# Substitutions in a minibinder against a bacterial serine aminopeptidase S33 domain-containing protein

The target is a bacterial serine aminopeptidase S33 domain-containing protein.

Target sequence: MRVLTIHGWGFCPKVFQTLEEIGKVIHHRLEEESLKRETQKVAEKIDKDALVVGWSLGATIAVLASLKNPPKGLVLIGATPHFGKAWKEQYIESFFRELEENFERKLKEFRKTVWGESICGDELPSEEKAVKLLKEFVQTDISEPLRGLNIPTVILHGRKDPITPYREAKKMLKLNPALKLITYDGGHFPKHFTRRDWEKIFKSLCQL

Starting binder sequence: GEEARIKATYRAGMAVAAAMDAGNSKDKRLQRAFRELKKQMFPPDPLDDLTDEEILALDAKDPNIVYIDYEGAQQ

The two are predicted to dock like this:
């Protein structure tokens, strides 16, 4: 089994460590300022037999890249058709304001809020590139790409996700009823999933 | 002013942290607080008024939605 992963904004490939136990994994690291450039780089890494796993911003990239070069299947974690419409505007504006005031502090705070503990060490992306990439993600609407998506796809979503609320997963299924929604009792990433839990996800995906 | 901006930033951070704690709790008072925080942070949605149990019951009616009782939650 070959897997290509795309992590969420502000994180790193370590979030997908458990997947290395169940297959051959290539981890894409976000490092560009442009969703278009990240999408092109990911599309070039897709093998027709690969399974692509995208988390949050990485899920948006996974969908867009799959339109250019379709993989065998998709797993979309903590995803939304349009992040900019998932939150009231003032909270998005506040997040960018905090990044502007102290990028390192806010990013490390965000990592701890999402993950519940330290992750990705002291490595930081380029501030200018990371902020530009996040702004593009917030403004990007993949509703029409999702509606037309004809690749076997699992939406994997925590019912208590405080970053991308659960209703966003329901919106994706409404846009395309051919997608399969698998829910769990948890937050933005299923960090406590064991090898066997992930095997259940990929088995479900391969049965589509 | 600057003080008001700092206080707004702090409140946004506390709202996110409280939502994480409340959403992960089995305490019904905290689950209610999580639902109220969702209404504060997100545009209105009918799911905002449902408990986790009610969401699961609603989802059970859709064959394209399945629930995973994952092994890692028992550790």
């Amino acid at each position: 089994m070959r897997v290509l992963t795309i992590h969420g904004w502000g994180f790193c490939p370590k979030v997908f460590q458990t997947l290395e136990e169940i297959g051959k994994v290539i981890h894409h690291r976000l490092e560009e300022e442009s969703l278009k450039r990240e999408t092109q780089k990911v599309a070039e890494k897709i093998d027709k037999d690969a399974l692509v796993v995208g988390w949050s911003l990485g899920a948006t990239i996974a969908v867009l890249a799959s339109l250019k070069n379709p993989p065998k299947g998709l797993v979309l974690i903590g995803a939304t058709p349009h992040f900019g419409k998932a939150w009231k505007e003032q909270y998005i504006e506040s997040f960018f304001r905090e990044l502007e005031e102290n990028f390192e502090r806010k990013l490390k705070e965000f990592r701890k809020t999402v993950w519940g503990e330290s992750i990705c060490g002291d490595e930081l992306p380029s501030e200018e590139k990371a902020v530009k990439l996040l702004k593009e993600f917030v403004q990007t609407d993949i509703s029409e790409p999702l509606r037309g998506l004809n690749i076997p796809t699992v939406i994997l979503h925590g019912r208590k996700d405080p970053i991308t609320p659960y209703r966003e997963a329901k919106k994706m299924l409404k846009l395309n009823p051919a997608l399969k929604l698998i829910t769990y009792d948890g937050g933005h990433f299923p960090k406590h999933f064991t090898r066997r839990d992930w095997e259940k996800i990929f088995k479900s995906l391969c049965q589509l | 002013g600057e003080e008001a901006r700092i206080k707004a930033t702090y409140r946004a951070g506390m709202a996110v942290a409280a939502a994480m704690d409340a959403g992960n709790s089995k305490d019904k008072r905290l689950q209610r607080a999580f639902r109220e925080l969702k209404k504060q942070m997100f545009p209105p949605d009918p799911l905002d008024d449902l408990t986790d149990e009610e969401i699961l019951a609603l989802d059970a009616k859709d064959p394209n939605i399945v629930y995973i009782d994952y092994e890692g939650a028992q550790q």

All structures and binding outcomes described here are computed predictions, not measurements.

## Y67L and E71A

The Y67L/E71A mutant's predicted grip on the target is far looser than the starting design's. Binder Y67 only grazes target R159 and T183, whereas binder E71 hydrogen-bonds to target T194, lies against R196 and bonds through its backbone to D197. The mutant cannot be placed reliably on the target. Losing the glutamate's polar side chain is a plausible cause, but the two substitutions are not separated.

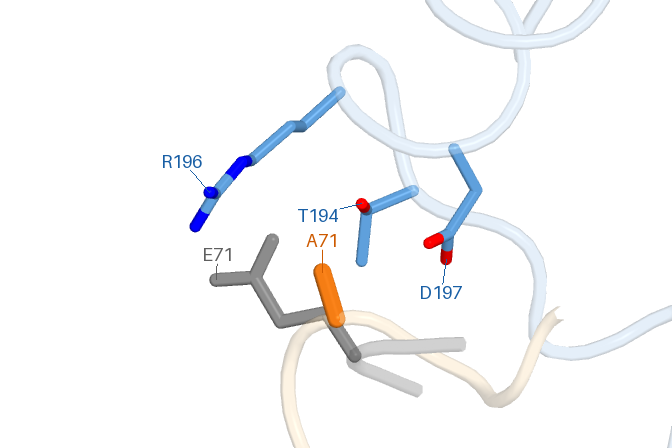
E71A near target T194, R196 and D197, with the old side chain gray, the new one orange and target residues blue. The close-ups each come from a single predicted structure, whose polar contacts are dashed; only those that persist from model to model count as bonds in the text.

## D45L

Once D45L is in the sequence, affinity is predicted to be far lower. Binder D45 sits in a loop against target R167, and with leucine there, no dependable binding mode emerges. A small acidic residue probably suits the arginine's positive surroundings better than a hydrophobic one.

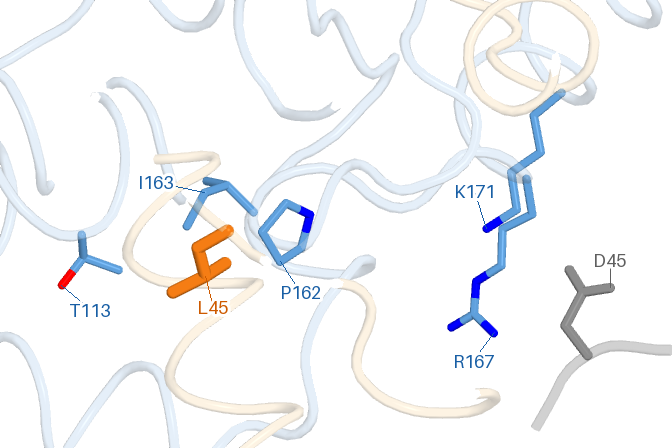
D45L laid onto the earlier pose, with target T113, P162, I163, R167 and K171.

## N24F

Following N24F, the binder is expected to bind far less tightly, so the starting design remains the best so far. Binder loop residue N24 makes only glancing contact with target K160, yet the mutant has no well-defined placement. So slight a contact does not explain so large a loss.

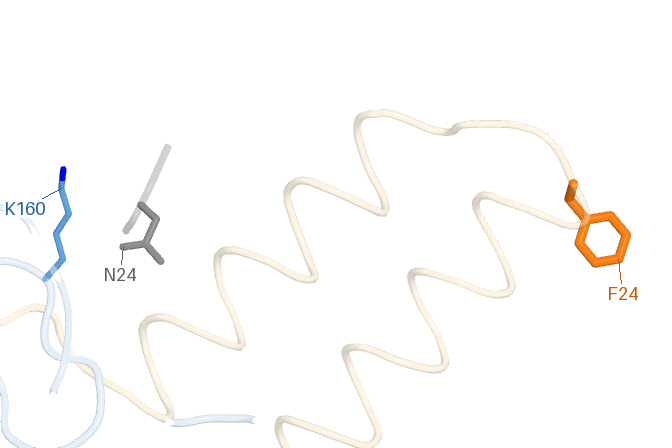
N24F laid onto the earlier pose, with target K160.

## A19L and P46E

The A19L/P46E mutant's modelled grip is tighter than before, and both substitutions are carried forward. In the binder's first helix, A19 scarcely reaches target P162, while the longer leucine packs against it. Nearby binder V16 gains contacts with target T113, P162 and I163, although binder V66 loses target I182. Binder loop position 46 has no persistent contact in either form. Fuller hydrophobic coverage around target P162 is the likelier explanation, though A19L is not tested alone.

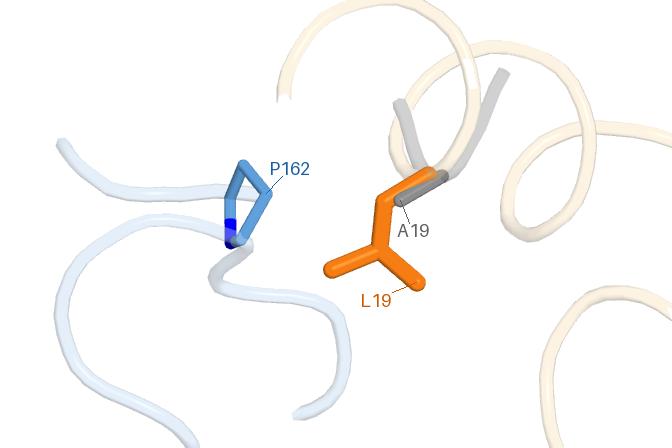
A19L beside target P162.

## D45G and Y67D

With D45G and Y67D in the sequence, computed affinity is lower than for the best design so far. On the binder's strand, D67 trades the tyrosine's packing against target R159 and Y184 for a salt bridge to R159 and a hydrogen bond to T183. Binder G45, however, hardly reaches target R167, binder F42 loses that arginine too, and binder V16 leaves target P162 and I163. These losses may outweigh the new polar bonds, consistent with the preference for aspartate suggested by D45L.

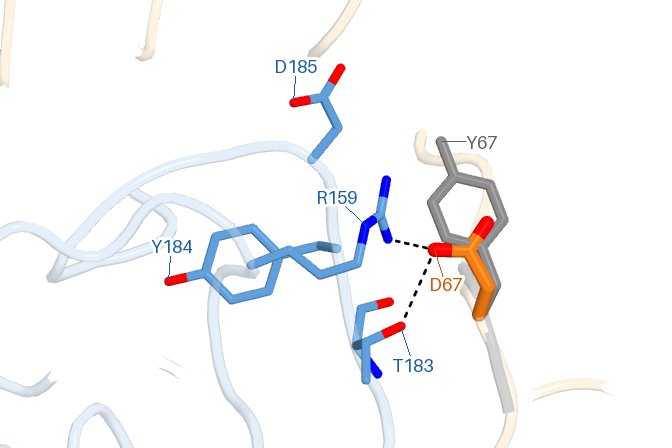
Y67D with target R159, T183, Y184 and D185.

## F42Y and D59Y

Following F42Y and D59Y, the binder is predicted to hold the target far less tightly. Binder loop residue F42 nestles among target W87, P165 and R167. D59, in the binder's third helix, hydrogen-bonds to target Y166 and forms a salt bridge with K170. The mutant yields no trustworthy complex. Either adding a hydroxyl at a packed site or removing the lysine's charge partner could be responsible.

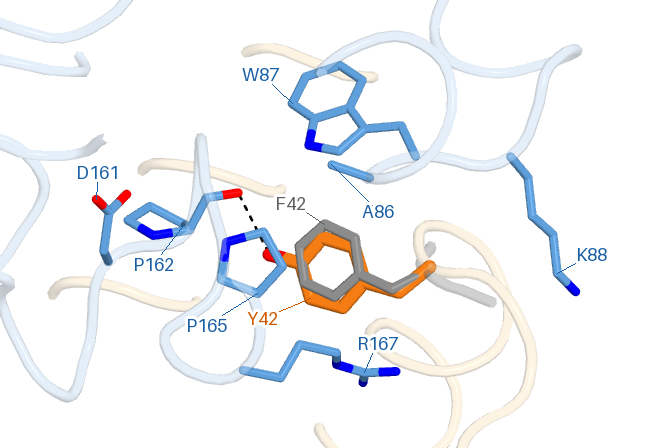
F42Y with target A86, W87, K88, D161, P162, P165 and R167.

## F34W

The F34W mutant's predicted grip is far tighter, and it becomes the best design so far. In the binder's second helix, F34 rests against target K160, whereas tryptophan lies on P162. A broad indole ring is a good partner for a proline ring, which may account for part of the gain.

The binder's first helix also changes its contacts. Binder E3 gains a hydrogen bond to target S94 and a salt bridge to R97, and binder I6 meets target Q90, while binder V16 loses target W87, T113 and P162. The benefit may therefore come partly from a reseating of this helix.

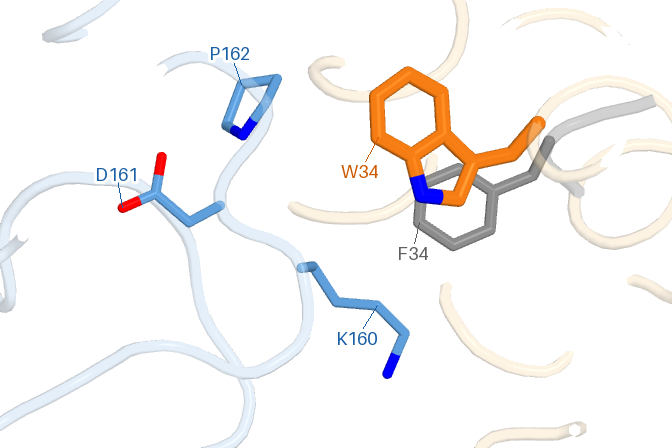
F34W with target K160, D161 and P162.

## M20F and N24H

Once M20F and N24H are in the sequence, predicted affinity is higher, and both are kept. Binder position 20, in the first helix, packs against target K160 before and after, and position 24 has no lasting contact in either design. Binder S25 gains a backbone hydrogen bond to target K160, while binder D52 loses its salt bridge to target R159. The pair may settle the loop against the lysine, but neither can be credited alone. Despite the N24F result, binder position 24 can accept a ring, at least a smaller, polar one in this background.

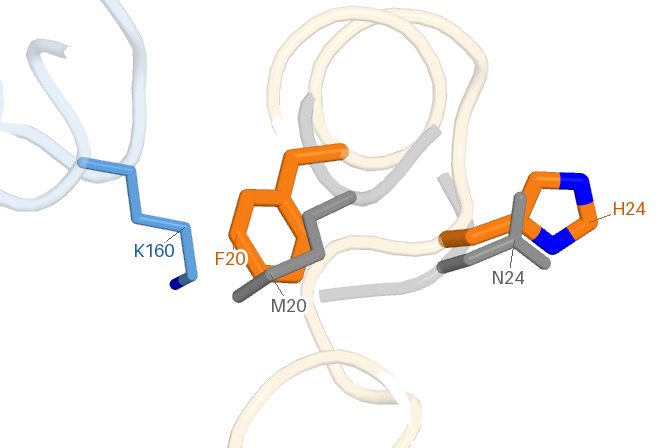
M20F and N24H with target K160.

## L47Q and Y67N

Following L47Q and Y67N, the binder is expected to bind about as tightly as the best design so far, and neither is adopted. Binder loop residue 47 exchanges packing against target R167 for a hydrogen bond to K170. Binder N67 hydrogen-bonds to target R159 and T183, which the tyrosine only brushes, and binder R11 pairs with target E98. Exposed polar bonds compete with water, which may be why they bring no net gain.

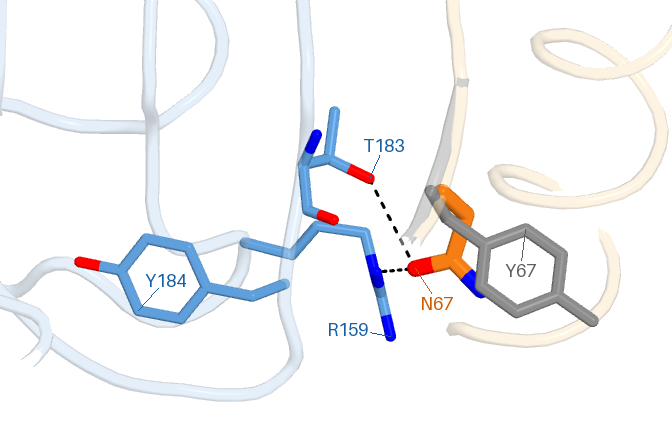
Y67N with target R159, T183 and Y184.

## I6V and V66I

The I6V/V66I mutant's computed grip is far looser. Both positions keep their partners: binder residue 6, in the first helix, still touches target Q90 and Y91, and binder strand residue 66 still lies against target K180 with backbone bonds to L181 and T183. Elsewhere, binder Y10 loses target Y91 and binder S25 loses its bond to target K160, although binder D52 regains target R159 while approaching the like-charged D185. Small changes in bulk may propagate through the binder, but the local contacts do not explain the size of the loss.

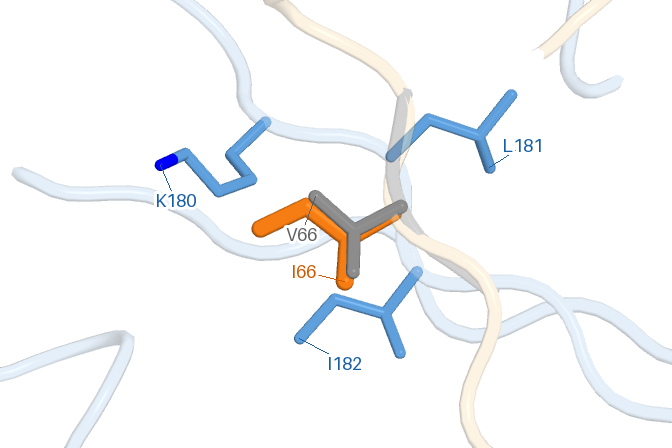
V66I with target K180, L181 and I182.

## F20M and Y70K

With F20M and Y70K in the sequence, affinity is predicted to be lower. Y70, in the binder's tail, packs against target Y184, F193 and D197 and hydrogen-bonds to the backbone of D185. Lysine keeps none of this, and neighbouring binder E71 loses its bonds to target T194 and D197. Binder M20 still touches target K160, but the backbone bond from binder S25 disappears. Loss of the aromatic anchor probably matters, though reversing M20F may also contribute.

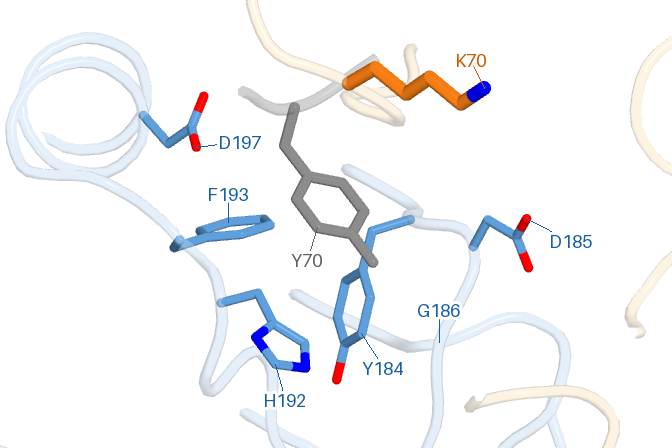
Y70K with target Y184, D185, G186, H192, F193 and D197.

## M14Y and F42I

Following M14Y and F42I, modelled binding is far weaker. M14, in the binder's first helix, fits against target T113 and P162, and binder F42 against target W87, P165 and R167. The mutant's position on the target is uncertain. Tyrosine may be too bulky for the first site, or isoleucine may fail to span the second. Both mutants that replace F42 fare much worse, although each carries another substitution.

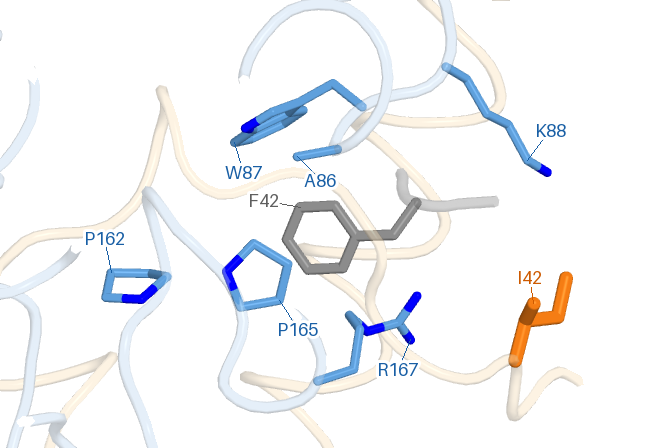
F42I laid onto the earlier pose, with target A86, W87, K88, P162, P165 and R167.

## D62W

The D62W mutant's predicted grip is about the same as before, and the substitution is not retained. Binder loop residue D62 skims target L173, and tryptophan finds no stable partner. Binder N64 loses target L173 but gains a hydrogen bond to the backbone of L179. Extra bulk seems to offer little at this edge of the interface.

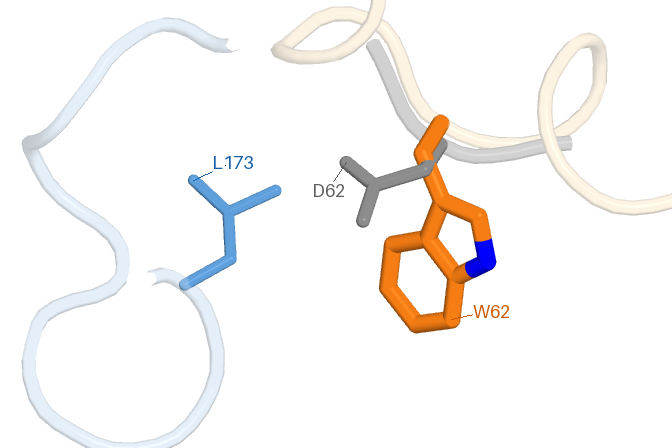
D62W near target L173.

## I55V

Once I55V is in the sequence, computed affinity is essentially unchanged, so isoleucine stays. Either residue, in the binder's third helix, rests against target Y166, suggesting that the smaller branched side chain is enough for this contact.

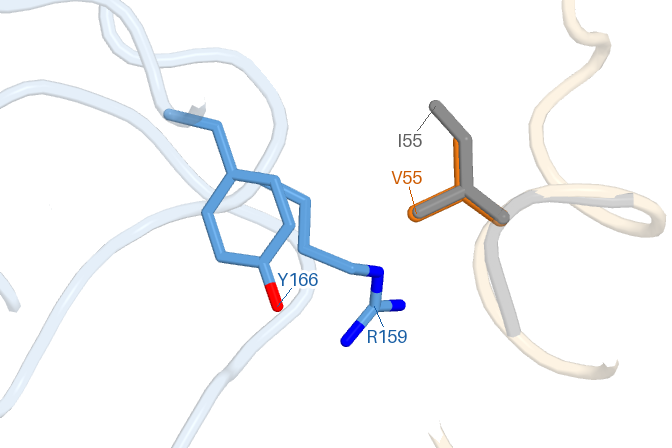
I55V with target R159 and Y166.

## F20Y and E71Q

Following F20Y and E71Q, the binder is expected to bind less tightly. Binder E71 forms a salt bridge with target R196 and hydrogen bonds with T194 and D197, whereas neutral glutamine keeps only a faint contact with D197. Binder Y20 stays against target K160, but binder S25 loses its hold on target K160 and D185. Together with the mutant containing E71A, this suggests that the negative charge is useful, though neither case isolates it.

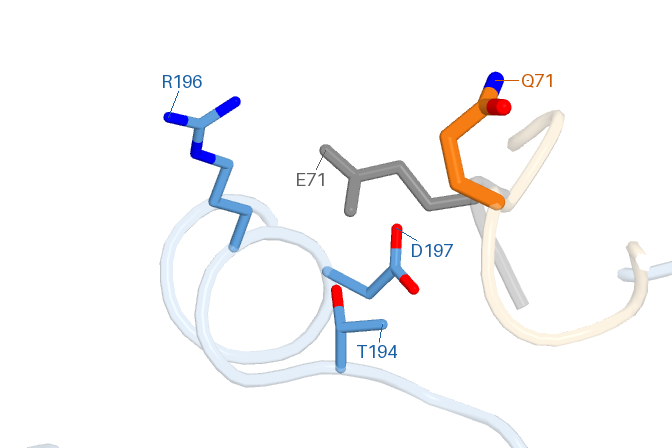
E71Q with target T194, R196 and D197.

## T9M

The T9M mutant's modelled grip is neither appreciably tighter nor looser, and threonine stays. In the binder's first helix, both side chains contact target Y91. Methionine's additional length apparently finds nothing more to engage.

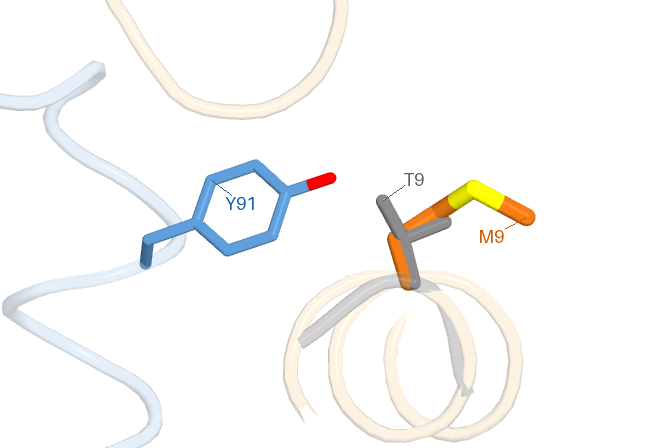
T9M beside target Y91.

## D69Y

With D69Y in the sequence, predicted affinity is about the same, and the substitution is left out. Just beyond the binder's strand, both aspartate and tyrosine make only marginal contact with target K200. Binder R11 gains salt bridges to target E98 and E109, while binder E71 loses its bond to target T194. These changes may be minor or may offset each other.

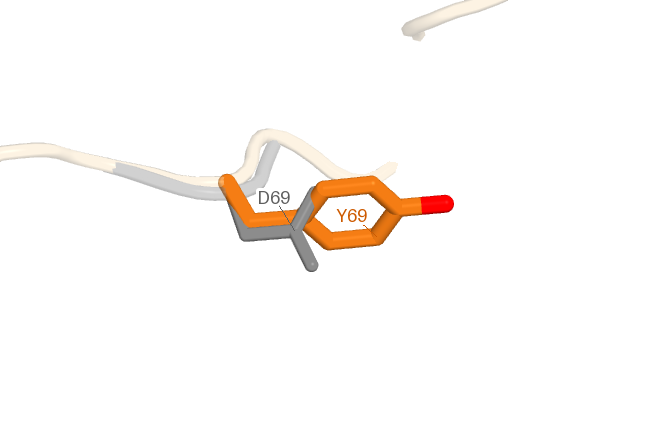
D69Y, with no target residue close enough to be drawn.

## The overall best design and what the predictions favor

The best design carries A19L, M20F, N24H, F34W and P46E. Its interface is modelled with confidence, and it is predicted to bind far better than the starting design.

Final binder sequence: GEEARIKATYRAGMAVAALFDAGHSKDKRLQRAWRELKKQMFPPDELDDLTDEEILALDAKDPNIVYIDYEGAQQ

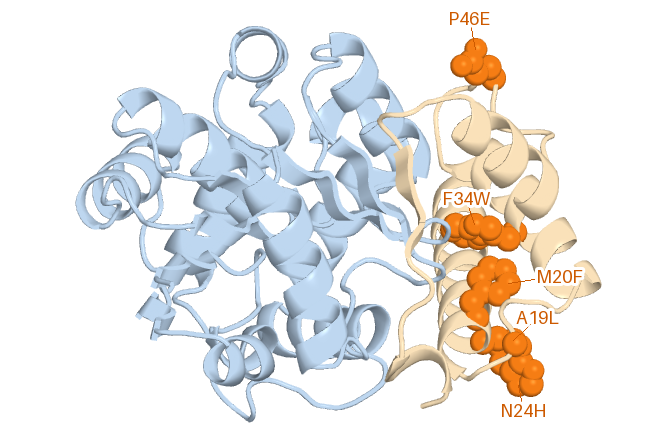
The whole final complex, with the target pale blue, the binder pale orange and side chains that differ from the start as orange spheres.

The predictions favor hydrophobic and aromatic coverage of the target loop containing K160 and P162, since every improvement includes a substitution there. Tryptophan at binder position 34 has the clearest support. In the final complex, binder W34, M14 and A17 contact target P162, while binder F20 and S25 hold target K160. Binder E46, initially without a partner, now pairs with target K174.

They also favor keeping the inherited anchors, although much of that evidence comes from paired substitutions. Binder M41 and F42 supply nonpolar surface for target W87, and binder Y70 sets an aromatic ring against target Y184 and F193. Acidic side chains suit binder positions 45 and 48 near target R167, position 59 near target K170, and position 71 near target R196. Binder N64, V66 and I68 pair through their backbones with the target strand at L181 and T183.

The predictions disfavor leucine at binder position 45 and phenylalanine at 24, along with mutants that replace the aromatic anchors or the acids at 45, 59 and 71. Even the conservative pair I6V/V66I is costly. Larger side chains at binder positions 9, 62 and 69 bring no predicted gain, and added surface salt bridges or hydrogen bonds do not reliably improve a design.